Side-chain choices in a minibinder for Ten1

The target is Ten1 from Eurotiales, a subunit of the telomere-associated CST complex. Its site combines a helix bearing both hydrophobic and acidic residues with neighbouring strands and loops.

Target sequence: MNGPPPTRLVFISELRTVPHHSKVRFIGCVTHYDVKSGRLGVEHKRRSPSSTKPTTNDDDNTTTTTTTTVLVDIYHVLNAIKADDLEVGAWLNVFGYVRPEAHASLQGQVYVEATMIINAGAIRIGEYEQTVCDVQEIDRSVARPF

Starting binder, 75 residues: MTVIEQFNDLVAQLKYNIALFDANSSKKEKRRAERKIHKLIRQIDQLVREKPTIDLDEYIPVINIMKAFLKKAAQ

Folding the sequences together gives this model.
């Protein structure tokens, strides 16, 4: 309520579902860097639905597309980023704010304005995925509120 | 004090309060301990999410402790 909201640990596929301007932390693998826009493309393609939230019966088939990629604006972190962090295939921990895309052709899409990027090195993807799922489950179990 | 030291201190407090929860037969005292445990879980969670120096791999054993407690307490 007071102050900034806590950082949400999420998968890239969930970025469209968090409130705009939320603080997030996620991991992604660099796919490209667009010098003109200063945006880094990252992806995290996950195995099928073993994992996140149990939602309704109607999953992927009938509703929105599942997004495995996001653009990350690195303007505010340019002084800290190294060339190795921008290489295709690099895994990054991205900390930032989720922002709505402004163009009408990109309606409903988001990008991330990075406040910190840390090279994740040799990440063990399966353990990372399980950890995020566990953290989200714990949050649901203790969230709330007094 | 370092972020790692803060993390280890909170985890020690978590383990201590889980032991108190397990040791109490009183419903009131178990509930009191449970409230402290939930607060500690939130503090640890926030520290891990916001501080890049704690690798999520270091969090895995603590997650297992939290999961075990939450499952027990939901009964």
């Amino acid at each position: 309520m007071n102050g900034p909201p806590p950082t949400r640990l999420v998968f890239i596929s969930e970025l469209r579902t968090v409130p705009h301007h939320s603080k997030v932390r996620f991991i992604g693998c660099v796919t490209h860097y667009d010098v003109k826009s200063g945006r880094l493309g990252v992806e995290h393609k996950r195995r099928s639905p073993s994992s996140t939230k149990p939602t309704t019966n109607d999953d992927d088939n009938t509703t929105t597309t599942t997004t495995t990629t996001v653009l990350v604006d690195i303007y505010h972190v340019l002084n800290a980023i190294k060339a190795d962090d921008l290489e295709v295939g690099a895994w990054l921990n991205v900390f930032g704010y989720v922002r709505p895309e402004a163009h009408a052709s990109l309606q409903g899409q988001v990008y991330v304005e990075a406040t910190m990027i840390i090279n994740a090195g040799a990440i063990r993807i399966g353990e990372y995925e399980q950890t995020v799922c566990d953290v989200q489950e714990i949050d649901r179990s203790v969230a709330r509120p007094f | 004090m370092t972020v790692i030291e803060q993390f280890n201190d909170l985890v020690a407090q978590l383990k201590y309060n889980i032991a108190l929860f397990d040791a109490n037969s009183s419903k009131k005292e178990k509930r009191r301990a449970e409230r402290k445990i939930h607060k500690l879980i939130r503090q640890i969670d926030q520290l891990v999410r916001e501080k890049p120096t704690i690798d999520l791999d270091e969090y895995i054993p603590v997650i297992n402790i939290m999961k075990a407690f939450l499952k027990k307490a939901a009964q």

The binder's second and third helices lie against target residues including V135, I138, D139 and V142, while the loop between them meets the strands. All structures and binding effects here are computed, not measured, and may be mistaken. Mutations are always in the binder, and each variant is made from and compared with the incumbent, the best design so far.

Problem 1. Say whether P52D+M66L raises predicted binding.

Solution. It doesn't; it lowers it sharply. Loop residue P52 rests on target F95, M116 and I118, and third-helix M66 on target I138. The variant cannot be placed reliably. Putting a charge against that hydrophobic strand patch is a plausible cause, though M66L may contribute.

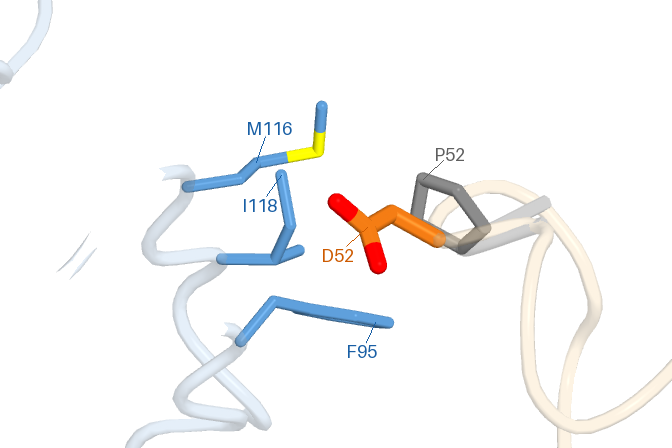
P52D, laid onto the incumbent's pose near target F95, M116 and I118, with the old side chain gray, the new one orange and target residues blue. Each close-up shows one of several predicted models, with close polar atoms joined by dashes; the description keeps to bonds found in a majority of the models.

Problem 2. Is predicted binding preserved, improved, or reduced following I41V?

Solution. Reduced. I41, in the second helix, touches target V142, and with valine the binding arrangement becomes uncertain. Valine is one carbon smaller, which suggests that isoleucine's extra reach matters.

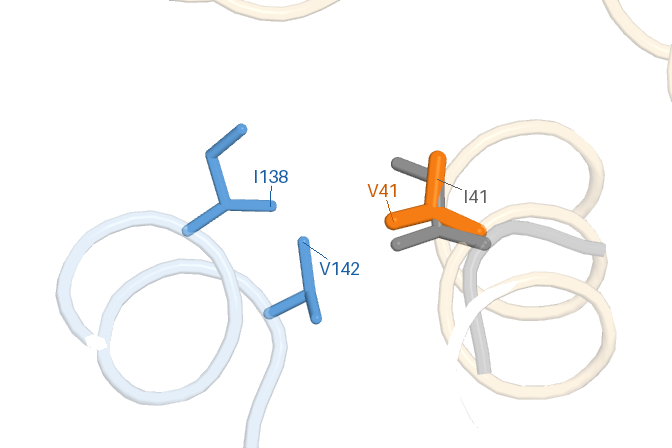
I41V beside target I138 and V142.

Problem 3. Is modelled binding preserved in the H38K+R42K+T53E variant?

Solution. Yes, essentially preserved, and the incumbent stays. In the second helix, K38 gives up histidine's contact with target V142, while K42 keeps arginine's. Loop position 53 has no stable partner either way. Elsewhere, binder L56 gains target R25 and binder D57 loses its salt bridge to target R124. The H38 contact appears dispensable.

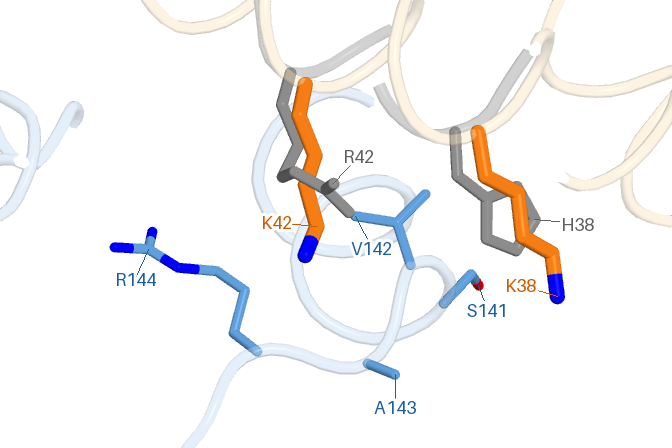
R42K and H38K with target S141, V142, A143 and R144.

Problem 4. Is predicted binding gained or reduced with P52V+I54E+L70Q?

Solution. Greatly reduced, with no dependable pose. The loop loses the proline that meets the target strands, and the third helix loses the leucine against target I138, S141 and V142. Loop residue I54 has no lasting contact to lose. Disturbed hydrophobic packing is a likely cause, but no single mutation can be blamed.

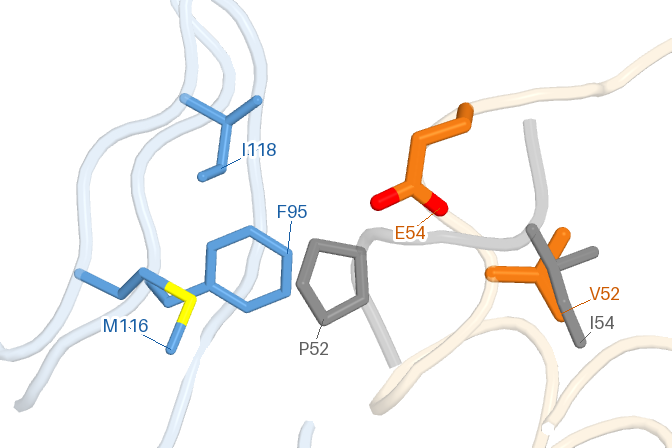
P52V and I54E, laid onto the incumbent's pose, with target F95, M116 and I118.

Problem 5. Say whether R42E raises computed binding.

Solution. It doesn't; it lowers it. Second-helix R42 lies against target V142, whereas the glutamate variant has no clear placement. Since lysine is tolerated here in variant 3, negative charge near the acidic target helix may be the trouble.

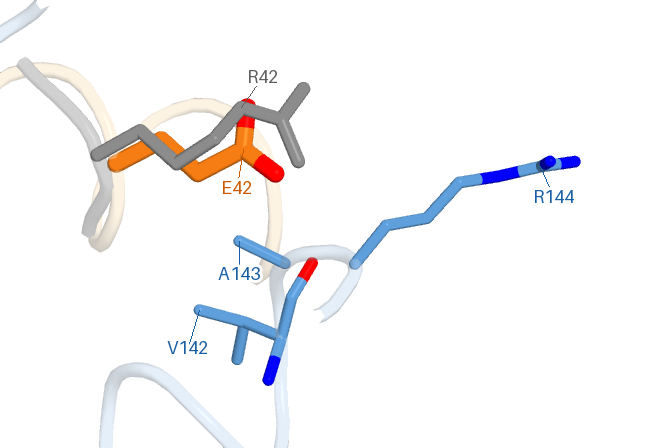
R42E near target V142, A143 and R144.

Problem 6. Is predicted binding preserved, improved, or reduced following V48N?

Solution. Preserved, and the mutation is not kept. Position 48, late in the second helix, hydrogen-bonds to target R25 through its backbone, which asparagine also does. That probably explains the tolerance, although binder R49 slips off target L9.

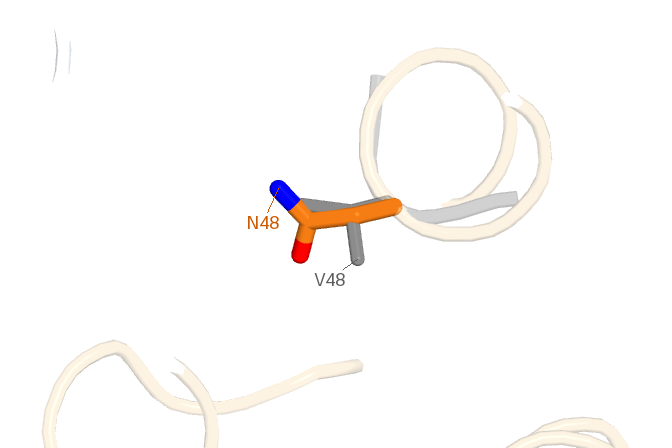
V48N, with no target residue close enough to draw.

Problem 7. Is modelled binding preserved in the I63M+M66R variant?

Solution. No, it falls steeply. In the incumbent's third helix, I63 covers target D134 and V135, and M66 covers I138. The variant's contacts are uncertain. A charged arginine facing hydrophobic I138 seems unfavorable, though its effect is not isolated.

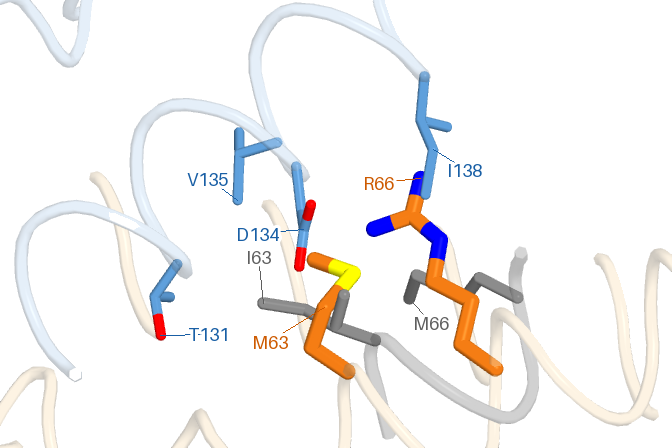
I63M and M66R with target T131, D134, V135 and I138.

Problem 8. Is predicted binding gained or reduced with I41E+D45K?

Solution. Heavily reduced. Second-helix D45 sits near the like charge of target D139, so lysine could relieve repulsion. However, I41E puts a charge where isoleucine meets target V142, which may outweigh any relief. No trustworthy pose emerges to check this.

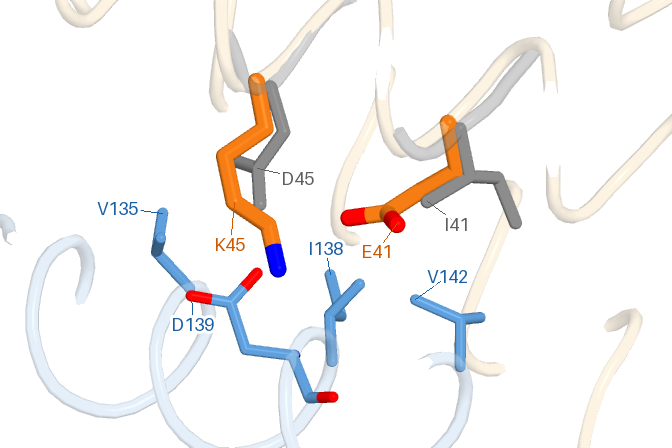
D45K and I41E, laid onto the incumbent's pose, with target V135, I138, D139 and V142.

Problem 9. Say whether I41E+D45N raises expected binding.

Solution. It doesn't; it lowers it, and the pose is again unresolved. Asparagine removes the charge beside target D139, but the hydrophobic partner of target V142 is still missing. Suspicion falls on I41E, shared with variant 8, while the smaller drop suggests asparagine suits position 45 better than lysine in this background.

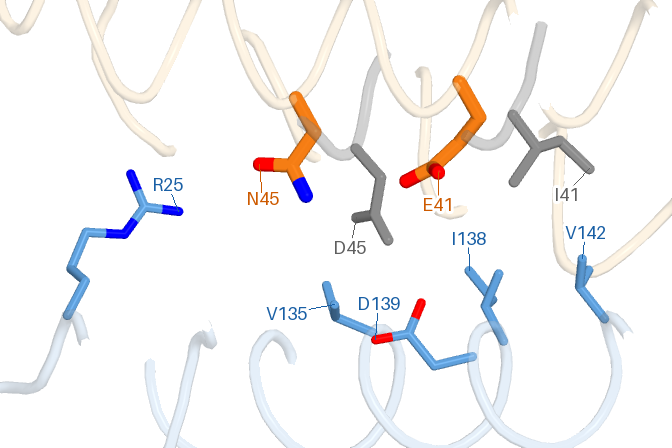
I41E and D45N with target R25, V135, I138, D139 and V142.

Problem 10. Is predicted binding preserved, improved, or reduced following D45I+K51E+L56I?

Solution. Greatly improved, and this becomes the incumbent. I45 replaces the repulsion from target D139 with packing against V135, I138 and D139. In the loop, K51 only grazes target R25, whereas E51 makes a backbone hydrogen bond to it. Third-helix I56 keeps target Y128 and adds T131. Binder R42, E50 and I60 gain contacts with target R144, T7 and E127 respectively, while binder D57 loses R124 and Y59 loses V135. Exchanging an acid for a hydrophobic group at 45 is an attractive explanation, but the mutations share the credit.

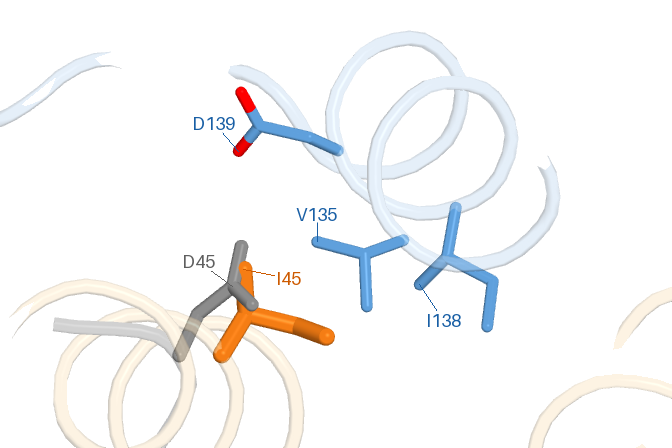
D45I with target V135, I138 and D139.

Problem 11. Is computed binding preserved in the H38W+R49E variant?

Solution. No, it's reduced. W38 meets target V142 as histidine does. Second-helix R49 hydrogen-bonds to the backbone of target T7 and forms a salt bridge with D139. E49 loses both, and although it touches target L9 and V135, it brings a like charge near D139, the likelier cost. Binder R42 also leaves target R144.

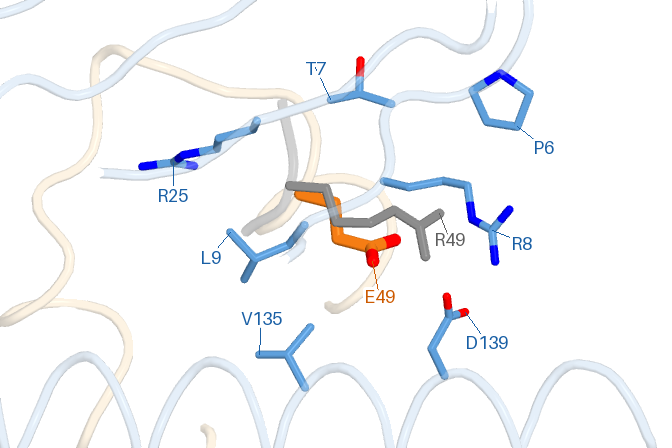
R49E among target residues including T7, L9, R25, V135 and D139.

Problem 12. Is predicted binding gained or reduced with I45L+V48Y+E50D?

Solution. Neither; it's about unchanged, so the incumbent stands. Along the second helix, L45 keeps target V135 and I138 but not D139. Y48 retains the backbone bond to target R25 and adds L9 and V135. The shorter D50 still hydrogen-bonds to target T7, but loses its packing there and the bond to T7's backbone. Binder I60 leaves target E127. Gains and losses may cancel.

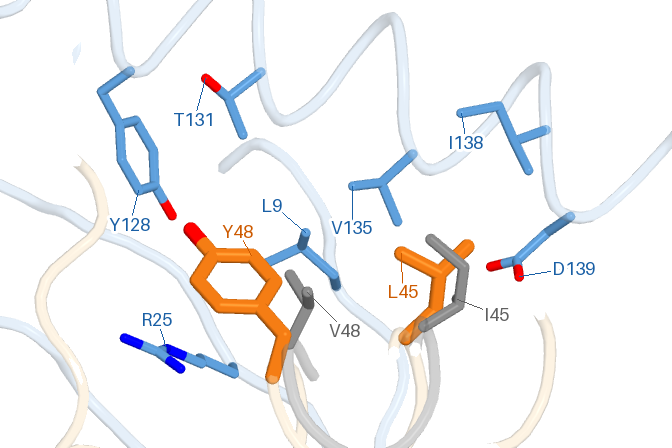
V48Y and I45L with target residues including L9, R25, V135, I138 and D139.

Problem 13. Say whether I45A+I56V raises modelled binding.

Solution. It doesn't; it lowers it severely. A45 loses target V135 and I138 and only brushes D139, while V56 keeps target Y128 but loses T131. Binder E50's bond to the backbone of target T7 also goes. The smaller side chains apparently leave the interface underfilled.

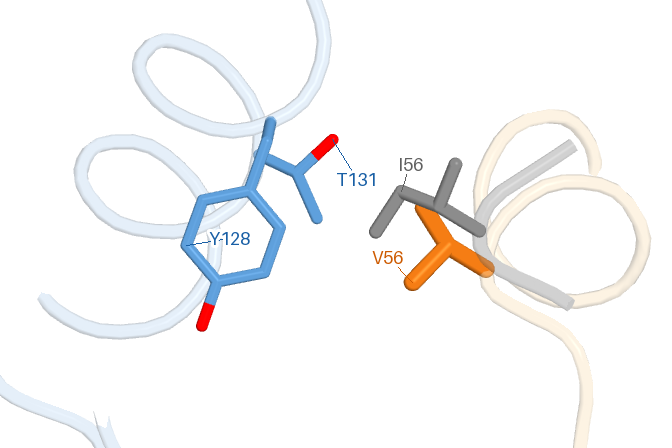
I56V with target Y128 and T131.

Problem 14. Is predicted binding preserved, improved, or reduced following I41W+V48R+I60K?

Solution. Much reduced. W41 keeps target V142, reaches V135 and I138, and hydrogen-bonds to D139, and new contacts appear elsewhere with target S141 and F146. Yet R48 loses the backbone bond to target R25, third-helix K60 loses target E127, and binder R42 and I45 leave R144 and V135 respectively. The added bulk may displace neighbours, so more contact need not mean better fit.

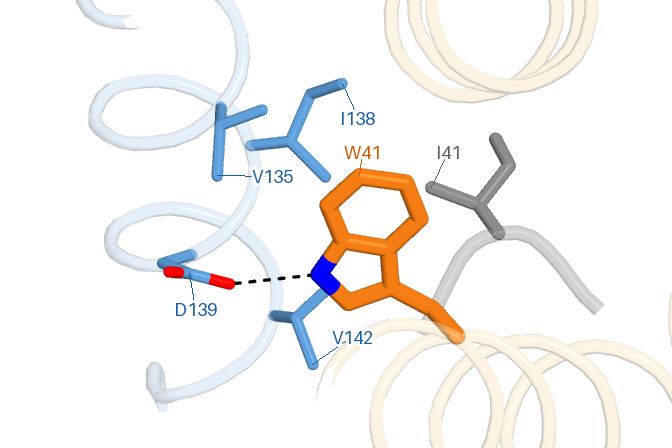
I41W with target V135, I138, D139 and V142.

Problem 15. Is expected binding preserved in the I41V+I63M variant?

Solution. No, it's reduced. V41 still meets target V142, and M63 still meets target D134, V135 and I138, so the contacts do not explain the drop. I41V alone is unfavorable in variant 2, leaving methionine's part uncertain.

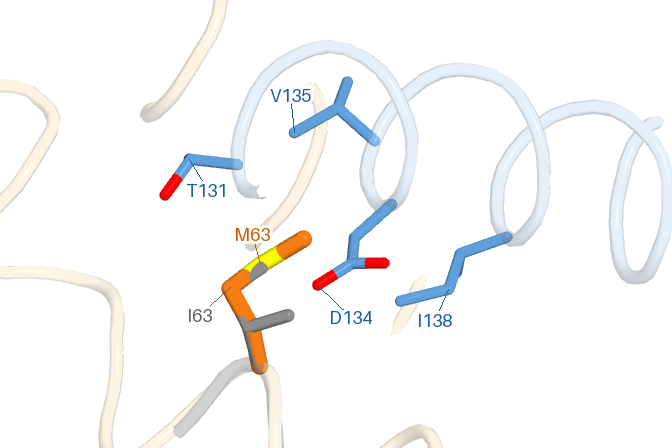
I63M with target T131, D134, V135 and I138.

Problem 16. Is predicted binding gained or reduced with R49V+I56L?

Solution. Gained, and both mutations carry forward. V49 gives up arginine's salt bridge to target D139 and its bond to T7, but nestles against T7 and L9 and makes a backbone hydrogen bond to R25. The restored L56 adds target L9 to Y128 and T131, while binder I45 leaves D139. Closer packing around L9 may repay the lost salt bridge, though neither mutation is tested alone.

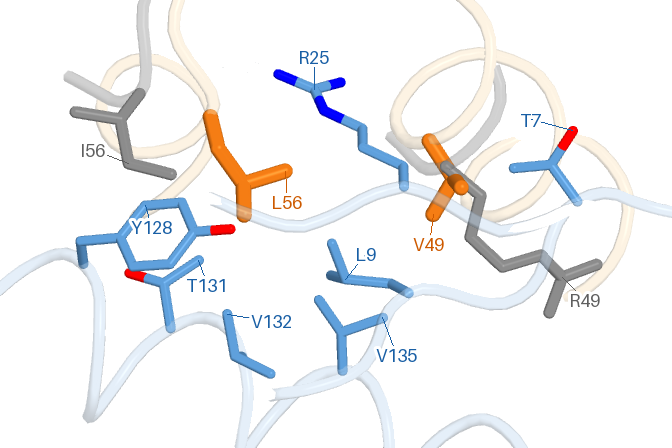
R49V and I56L with target residues including T7, L9, R25, Y128 and T131.

Problem 17. Say whether V49W+D57R raises computed binding.

Solution. It doesn't; it lowers it greatly. W49 keeps target L9 but trades T7 and R25 for V135 and D139. Binder E50 loses its bond to T7's backbone, although I45 regains D139. Third-helix R57 replaces a repulsion from target E127 with contact, which looks helpful, so tryptophan's bulk is the more probable cause.

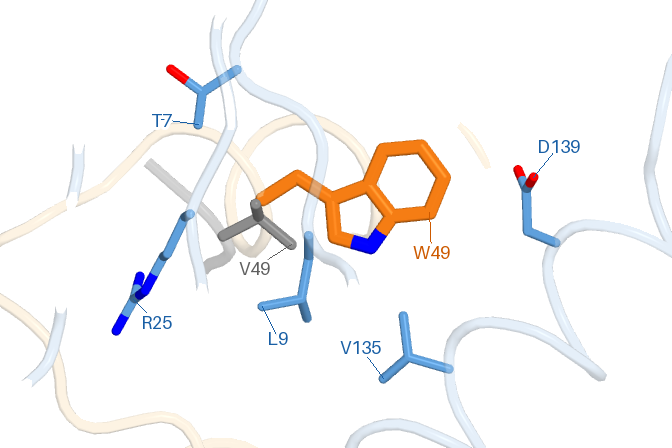
V49W with target T7, L9, R25, V135 and D139.

Problem 18. Is predicted binding preserved, improved, or reduced following Y59I?

Solution. Improved, giving a new incumbent. Third-helix Y59 has no consistent target contact, and I59 only skims target T131. Binder D57 no longer sits near the like charge of target E127, which may help, but the direct contacts explain little.

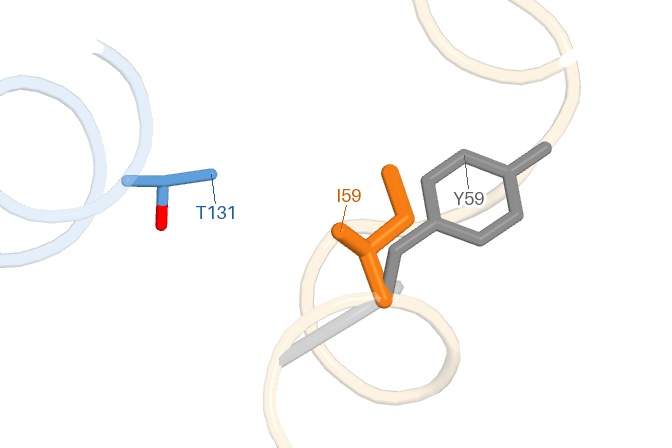
Y59I near target T131.

The best design overall is variant 18, which carries D45I+R49V+K51E+Y59I relative to the start. It is predicted to bind far better, with a confidently modelled interface.

Final sequence: MTVIEQFNDLVAQLKYNIALFDANSSKKEKRRAERKIHKLIRQIIQLVVEEPTIDLDEIIPVINIMKAFLKKAAQ

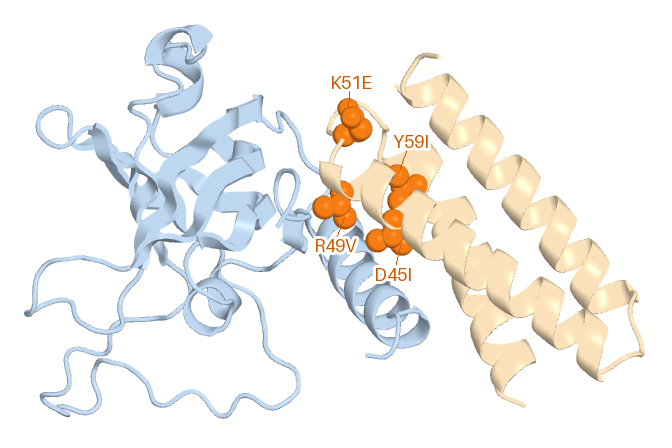
The final complex, with the target pale blue, the binder pale orange and side chains that differ from the start as orange spheres.

The predictions favor medium-sized hydrophobic side chains along the target helix. Binder position 41 prefers isoleucine against target V142, and position 45 takes isoleucine or leucine against target V135 and I138. Binder L56 covers target Y128 and T131, while I63, M66 and L70 gather around target I138, and P52 covers the strand patch. Apart from I41, these choices rest on combined mutations. Isoleucine is also favored over tyrosine at binder 59.

Near target T7, L9 and R25, the models favor a compact valine at binder 49, paired with L56, and hydrogen bonds from positions 48 to 50. Position 48 tolerates asparagine or tyrosine, with its backbone bond intact. Binder 42 accepts arginine or lysine, and binder D57 and K67 form salt bridges with target R124 and D134 respectively.

The predictions argue against valine at binder 41 and glutamate at 42. Less directly, they disfavor charges at 41, 45, 52 and 66, an acid at 49, shrinking 45 and 56 together, and tryptophan at 41 or 49.